A tryptophan on a helix of the target, a DUF86 domain-containing protein from Mycobacteriales, marks the largely helical site where this nanobody is modelled to sit.

Target sequence: MPSRTGRDYLVDKYGDRLVDRLDDLCEFCGEAAELVADGRERLLTQWRQQRAAEAVLGRIGETASRLPSEFREEYPAAPWQQIIGVRIITDHKYRALDYQQVWISLTQAAVLKRYVEEILG

Starting nanobody: QWQLVESGGGLVQAGGSLRLSCTASGFTSPIIIMGWYRQTAGNEREWVAFIDIVGTTYYADSVKGRFTISRDNAKNTVYLQMNSLKPEDTAVYYCAAQHDSINAEEHWGQGTPVTVSS

Predicted starting complex, target first:
């Protein structure tokens, strides 16, 4: 089996810090998947679910925005643009949050976990 | 222009089964998520299940163990096998699709009614 797929390749090309960020991203996307599994009605009606979703999506967007553009260009199948854009829905100072849109963002974050796992190998 | 066409709805007795299908056409980018919502009168649409492009499945707690979602990527078709149906499963079932876009959009079909009689 080739040893240069996934983590070893990423450490060699991008360093340990990139891999740490991807591990964090995978963890946060797993949390998003748990919120999806809890269901849409719970997100739309329960404030605790809403605050958890906002925090998780904020962490995902921030972590993704810190990935180098060179890395994102190497893995264009992952939905980087959608995931980075998720942060804008948590800025409630300028507009009311639309938890129907938050739900869609959670489903996309759950899917990103799969892509990150494949990248990490 | 894109289109989602559902079929398979109908009337069934409690304990029975139905299989819904939905075919997507006219999308110009990959369909990342396909799935199902359901809606009863006066309520928000309830998420039921979705499946991603590689076959990972997700289910609402209320249907786990009874419903199975599957996907045929070659046909852009998603299926929902509904077993052990209960009266509370009565709803209009909507096919949904999300494709790769900057502002992640979810598209819905017209819905197929399912009635489960006791």
């Amino acid at each position: 089996m080739p040893s240069r797929t996934g983590r070893d390749y990423l450490v060699d090309k991008y360093g340990d810090r990139l891999v740490d960020r991807l591990d964090d991203l995978c963890e946060f996307c797993g949390e998003a998947a748990e919120l999806v599994a809890d269901g849409r009605e719970r997100l739309l009606t329960q404030w605790r679910q809403q605050r958890a979703a906002e925090a998780v999506l904020g962490r995902i967007g921030e972590t993704a925005s810190r990935l180098p553009s060179e890395f994102r260009e190497e893995y264009p199948a992952a939905p980087w643009q959608q995931i980075i854009g998720v942060r804008i829905i948590t800025d409630h100072k300028y507009r009311a949050l639309d938890y129907q849109q938050v739900w869609i963002s959670l489903t996309q974050a759950a899917v990103l976990k799969r892509y990150v796992e494949e990248i990490l190998g | 222009q894109w289109q989602l066409v559902e079929s398979g709805g109908g009337l069934v007795q409690a304990g029975g089964s139905l299989r819904l299908s939905c075919t997507a056409s006219g999308f110009t980018s990959p369909i990342i998520i396909m799935g199902w919502y359901r809606q009863t009168a006066g309520n928000e649409r309830e998420w039921v299940a979705f499946i991603d492009i590689v076959g990972t499945t997700y289910y609402a707690d209320s249907v786990k163990g009874r419903f199975t979602i599957s996907r045929d990527n070659a046909k852009n078709t998603v299926y929902l096998q509904m077993n052990s149906l209960k009266p509370e499963d009565t709803a209009v079932y909507y096919c949904a699709a999300q494709h790769d876009s900057i502002n992640a959009e979810e598209h819905w079909g017209q819905g197929t009614p399912v009635t489960v009689s006791s």

That tryptophan, Trp103, meets the binder's framework residues Tyr37 and Trp47. Numbering is sequential along each chain and follows no antibody scheme. All structures and outcomes here are computed predictions, and none has been checked by experiment.

Problem: What does I33T, in the binder's CDR1, do to the starting design?

Solution: It is computed to be strongly unfavorable. Ile33 rests against the target's Thr107 and Val111, and with threonine the binder cannot be placed reliably. The shorter, more polar side chain probably covers their methyl groups less well.

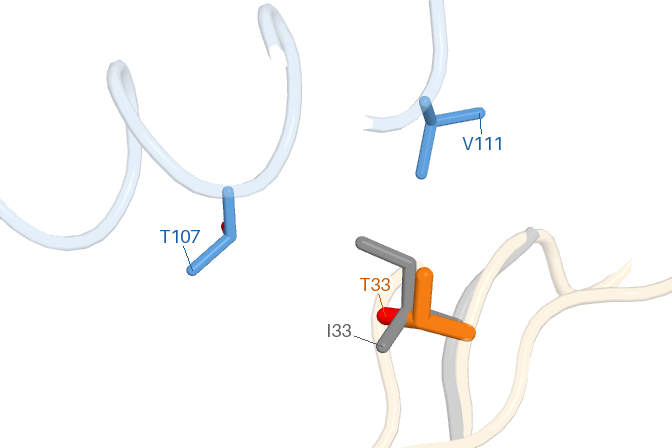
I33T overlaid on the earlier pose, with the old side chain gray, the new one orange, and target residues Thr107 and Val111 blue. Here and below, any dashes link polar atoms that lie close in one sampled model; some don't hold up in repeat predictions, and the text doesn't count them.

Problem: How does the starting design respond to F50V in CDR2?

Solution: The computed effect is highly unfavorable. The phenylalanine lies against the target's Val36 and Thr107, while the valine variant has no dependable pose. Valine is also hydrophobic, but likely too short to span the two helices.

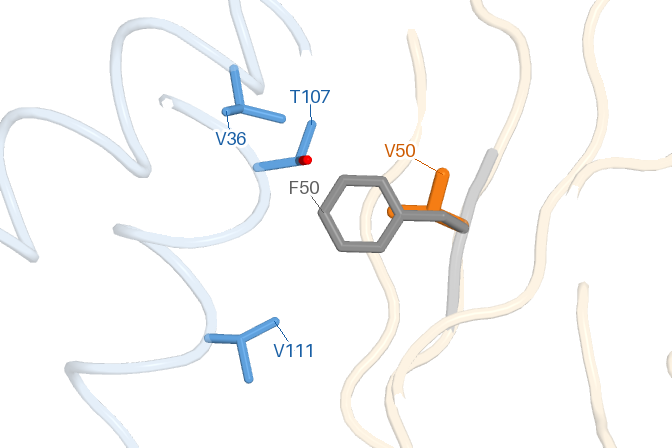
F50V laid onto the earlier pose, beside target Val36, Thr107 and Val111.

Problem: What follows from Q98Y in CDR3?

Solution: This mutation is computed to be very unfavorable. Gln98 hydrogen-bonds to the target's Thr107 and Gln108, and no convincing complex emerges with tyrosine. A rigid ring presumably cannot reproduce the bonds of a slim amide that both donates and accepts.

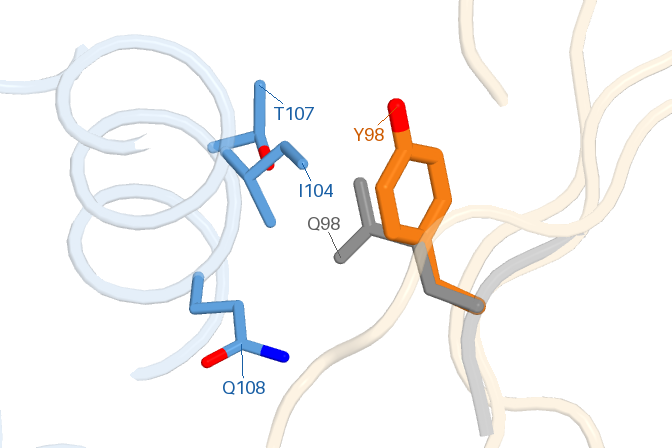
Q98Y on the earlier pose, with target Ile104, Thr107 and Gln108.

Problem: What happens when D52E lengthens an acidic side chain in CDR2?

Solution: It is computed to be strongly unfavorable, so the starting design stays in place. Asp52 sits against the target's Val111, and glutamate leaves the binder's position uncertain. The extra length may be awkward here, but there are no trustworthy new contacts to explain the result.

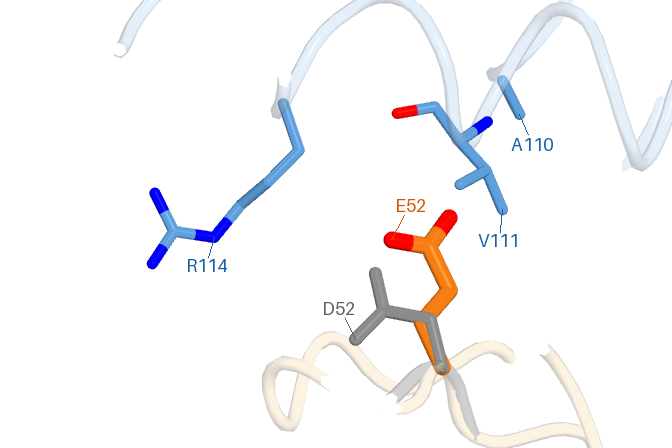
D52E on the earlier pose, near target Ala110, Val111 and Arg114.

Problem: How does D100W in CDR3 compare with the starting design?

Solution: It is computed to be favorable by a large margin. Asp100 has no lasting contact, whereas tryptophan lies against the target's Pro79, Gln108, Val111, Leu112 and Tyr115. Covering this mostly nonpolar patch with a broad ring probably explains the gain. The binder's Ile32 also reaches target Gln108, and its Tyr58 takes over from Trp47 on target Val36 and Ala37. The D100W variant becomes the best design so far.

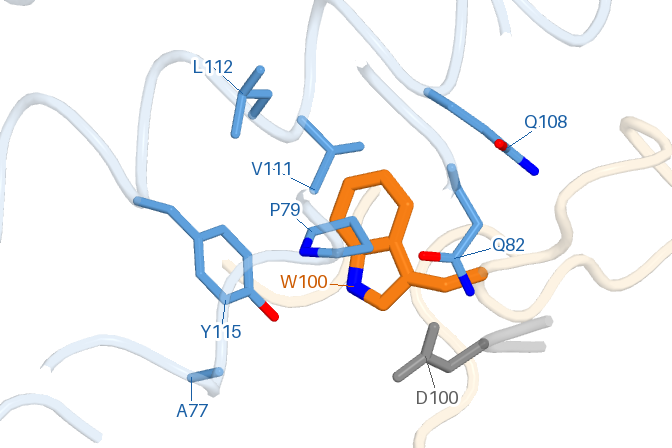
D100W among target Pro79, Gln108, Val111, Leu112 and Tyr115.

Problem: With Trp100 in place, what does Y58A in CDR2 do?

Solution: The mutation is computed to be very unfavorable and is dropped. Tyr58 covers the target's Val36 and Ala37, while alanine only grazes Val36. The ring appears to supply nonpolar contact that a lone methyl group cannot.

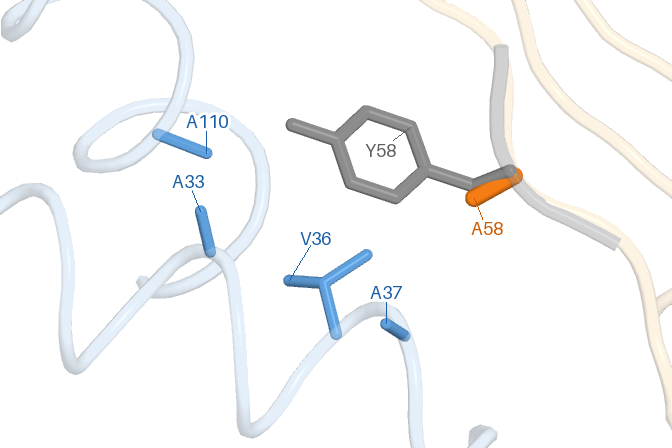
Y58A with target Ala33, Val36, Ala37 and Ala110.

Problem: What comes of adding V54Y, in CDR2, to the D100W design?

Solution: The computed effect is strongly favorable. Valine touches only the target's Arg114, but tyrosine lies against Val111, Arg114 and Glu118 and hydrogen-bonds to that glutamate. Its wider reach along the helix is the likely benefit. Elsewhere, binder Ile32 gains contact with target Val111, Trp100 with target Ala78, and the backbone of Ala104 bonds to target Gln82. D100W+V54Y is now the best design so far.

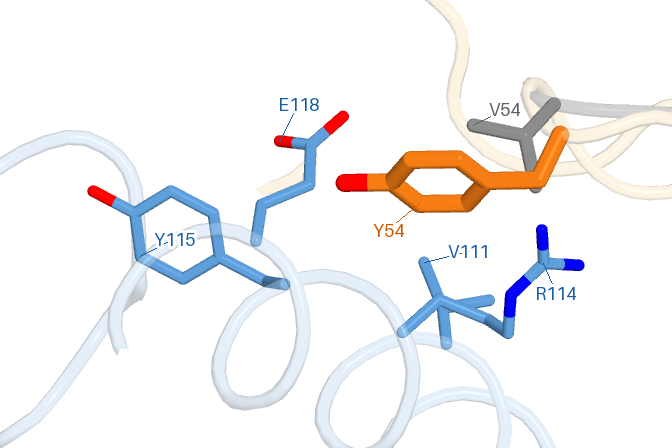
V54Y alongside target Val111, Arg114, Tyr115 and Glu118.

Problem: How does E106L in CDR3 affect this double mutant?

Solution: It is computed to be neutral and is not kept. Either side chain rests on the target's Ile104, suggesting that glutamate's carbon stem already does what leucine can. Binder Phe50 gains contact with target Val36, Gln98 loses its bond to target Gln108, and the backbone bond to target Gln82 passes from Ala104 to Ile102.

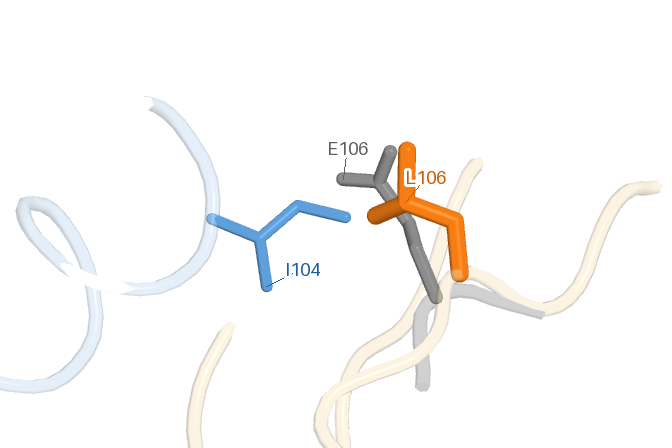
E106L next to target Ile104.

Problem: What is the effect of Y54D on the best design so far?

Solution: This CDR2 mutation is computed to be unfavorable. Aspartate still touches the target's Arg114 but gives up Val111 and Glu118, and binder Thr56 loses a hydrogen bond to Arg114. New backbone bonds from CDR3 do not compensate. Lost ring surface is a plausible cause, perhaps along with repulsion from target Glu118.

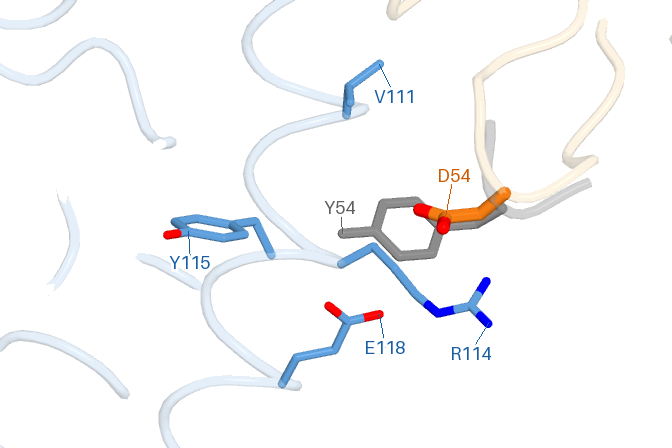
Y54D facing target Val111, Arg114, Tyr115 and Glu118.

Problem: What does D52Y in CDR2 do to D100W+V54Y?

Solution: It is computed to be highly unfavorable. Where aspartate touches the target's Val111, tyrosine meets Arg114 and Glu118, and the binder adopts a different pose. This suggests that the ring does not fit the original arrangement.

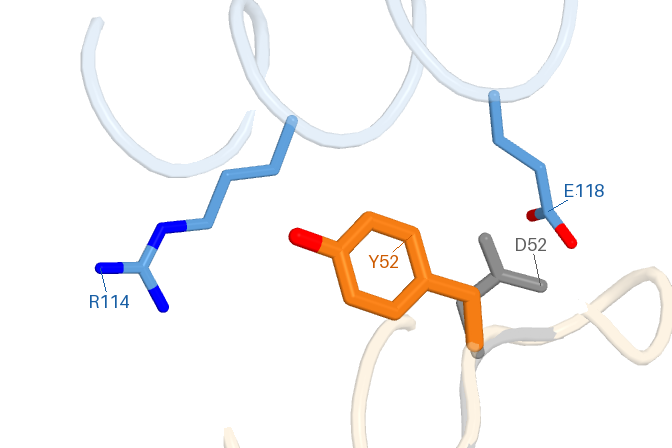
D52Y with target Arg114 and Glu118, the old binder laid onto the new pose.

Problem: How does D52T fare at the same position?

Solution: The computed outcome is essentially unchanged, and Asp52 stays. Threonine leans on the target's Val111 just as aspartate does. The negative charge therefore seems dispensable when the replacement is compact.

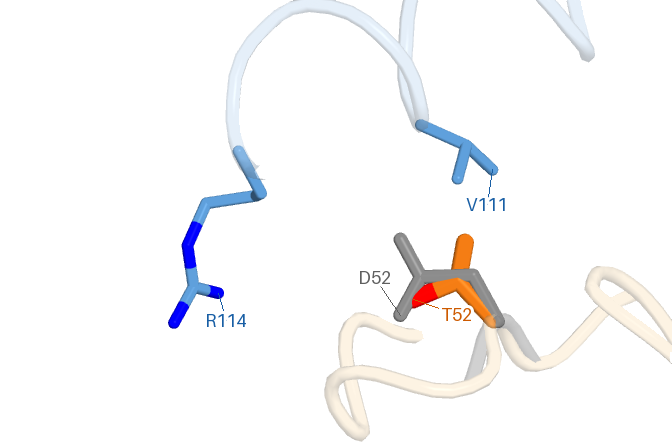
D52T near target Val111 and Arg114.

Problem: What happens when Y54F removes a hydroxyl group from CDR2?

Solution: The mutation is computed to be neutral, so tyrosine is retained. Phenylalanine keeps the target's Val111 and Arg114 and trades Glu118, hydrogen bond included, for Tyr115. A few other contacts change, with binder Thr56 losing its bond to target Arg114. Read alongside valine and aspartate, this points to the aromatic ring as the feature that matters.

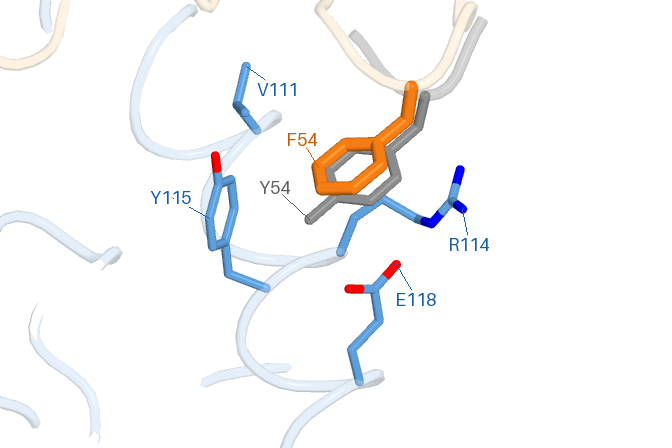
Y54F beside target Val111, Arg114, Tyr115 and Glu118.

Problem: Where does A104S in CDR3 leave the design?

Solution: It is computed to be about level with the best design so far and is not carried forward. Alanine touches the target's Gln82 and bonds to it through the backbone, while serine hydrogen-bonds to Gln82 and Gln108. Such bonds may do little more than replace those the groups would make with water.

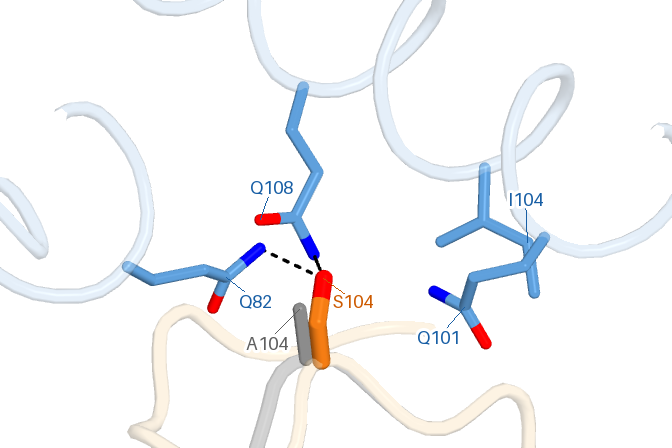
A104S with target Gln82, Gln101, Ile104 and Gln108.

Problem: What results from D52M in CDR2?

Solution: Methionine is computed to be very unfavorable. It contacts the target's Arg114 and Glu118 instead of Val111, and the binder shifts. CDR1 picks up target Ala77 and Tyr115, but binder Ile32, Ile33 and Tyr37 lose target Gln108, Thr107 and Arg40, respectively. A long nonpolar side chain seems hard to accommodate even when it is flexible.

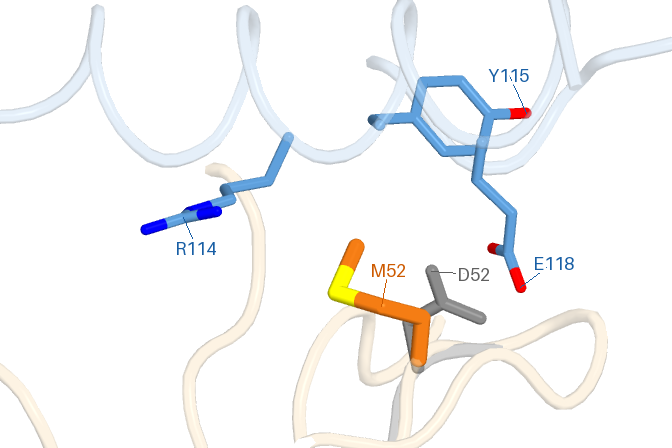
D52M with target Arg114, Tyr115 and Glu118, the old binder overlaid on the new pose.

Problem: What does D52E do when made in the D100W+V54Y design?

Solution: Here it is computed to be neutral, and it is not adopted. Glutamate keeps the contact with target Val111 and adds a salt bridge to Arg114, while binder Ala104 loses its backbone bond to target Gln82. The same mutation is strongly unfavorable in the starting design, so the two added aromatic residues may steady the interface enough to tolerate it.

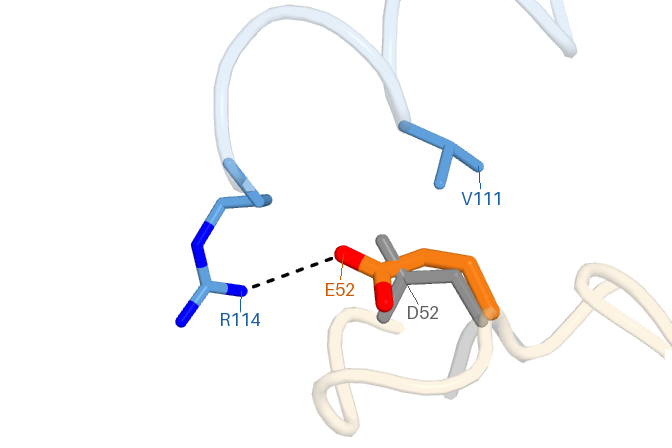
D52E beside target Val111 and Arg114.

Problem: How does S101Y in CDR3 compare with the best design so far?

Solution: The two are computed to be roughly equal, and serine stays. Ser101 only brushes the target's Pro79 and Gln82. Tyrosine lies against target Gln82, Val86, Ser105 and Gln108, with a hydrogen bond to Ser105 and a backbone bond to Gln108. However, binder Trp100 loses target Ala78 and Tyr115 while gaining a bond to the backbone of Ala77, so gains and losses along the loop may cancel.

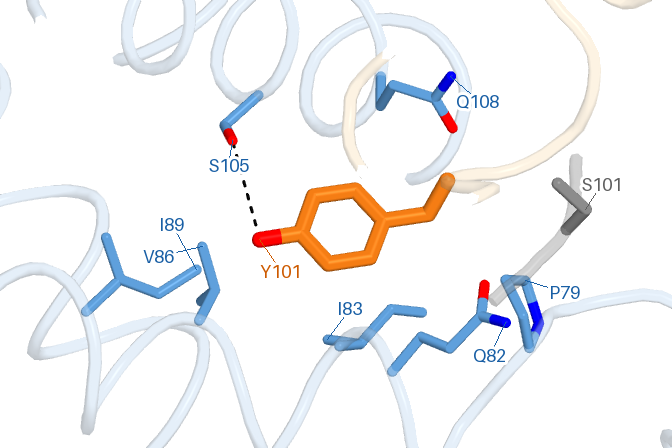
S101Y with target Gln82, Val86, Ser105 and Gln108, the old binder laid onto the new pose.

Problem: What is the effect of A104H in CDR3?

Solution: It is computed to make little difference, so alanine remains. Histidine hydrogen-bonds to the target's Gln82 and touches both it and Ser105. The backbones of binder Ser101 and Ile102 also bond to Gln82, while Ile32 loses target Gln108. As with serine, extra polar contacts here bring no evident advantage.

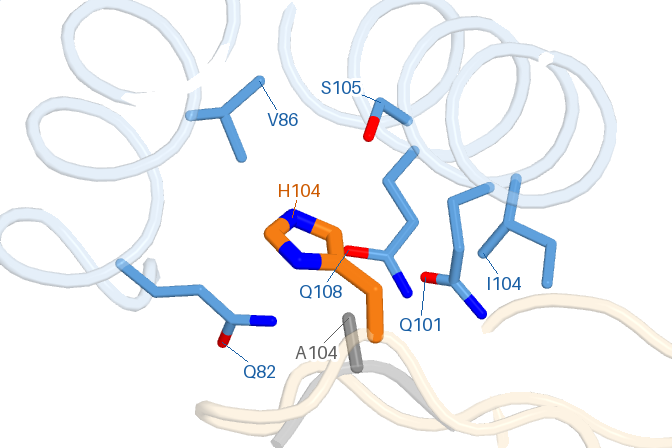
A104H among target Gln82, Ile104, Ser105 and Gln108.

Problem: How does the best design so far respond to D52F in CDR2?

Solution: The mutation is computed to be strongly unfavorable. Aspartate fits against the target's Val111, but phenylalanine yields no reliable placement of the binder. Crowding is a reasonable inference, consistent with the tyrosine and methionine trials.

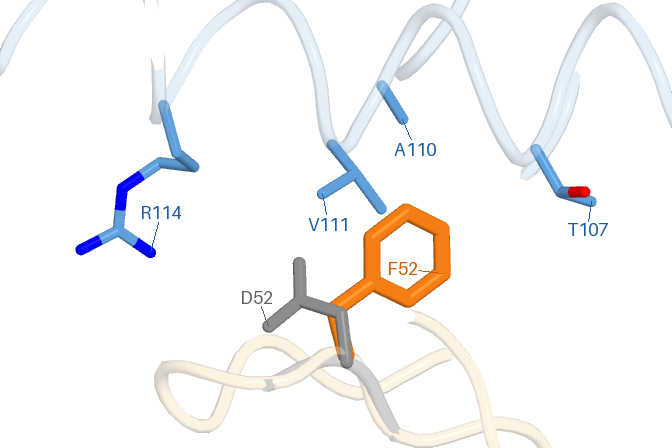
D52F on the earlier pose, with target Thr107, Ala110, Val111 and Arg114.

The best design overall is D100W+V54Y, which is computed to be far more favorable than the start and has a confidently predicted interface.

Its sequence: QWQLVESGGGLVQAGGSLRLSCTASGFTSPIIIMGWYRQTAGNEREWVAFIDIYGTTYYADSVKGRFTISRDNAKNTVYLQMNSLKPEDTAVYYCAAQHWSINAEEHWGQGTPVTVSS

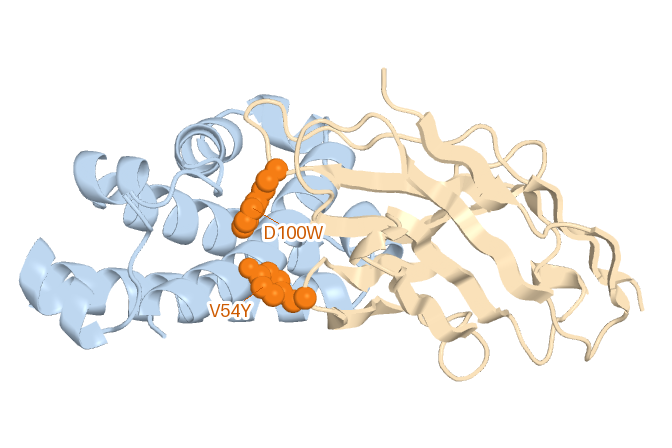
The whole complex, with the target pale blue, the binder pale orange, and the side chains from V54Y and D100W as orange spheres.

Against this target, the predictions favor aromatic side chains where the binder can reach nonpolar surface. Trp100 covers the target patch around Pro79, Val111, Leu112 and Tyr115, and tyrosine or phenylalanine at position 54 lies along target Val111 and Arg114. They also favor keeping Tyr58 on target Val36 and Ala37, Phe50 on target Trp103 and Thr107, Ile33 on target Thr107 and Val111, and the amide of Gln98 bonded to target Thr107 and Gln108.

Binder position 52 is best kept compact, as aspartate or threonine, with glutamate tolerated in the double mutant but not in the starting design. Positions 101, 104 and 106 accept the replacements tried without predicted gain, even when contacts are added. The changes to avoid in the binder are smaller side chains at 33, 50, 54 or 58, tyrosine at 98, and an aromatic ring or methionine at 52.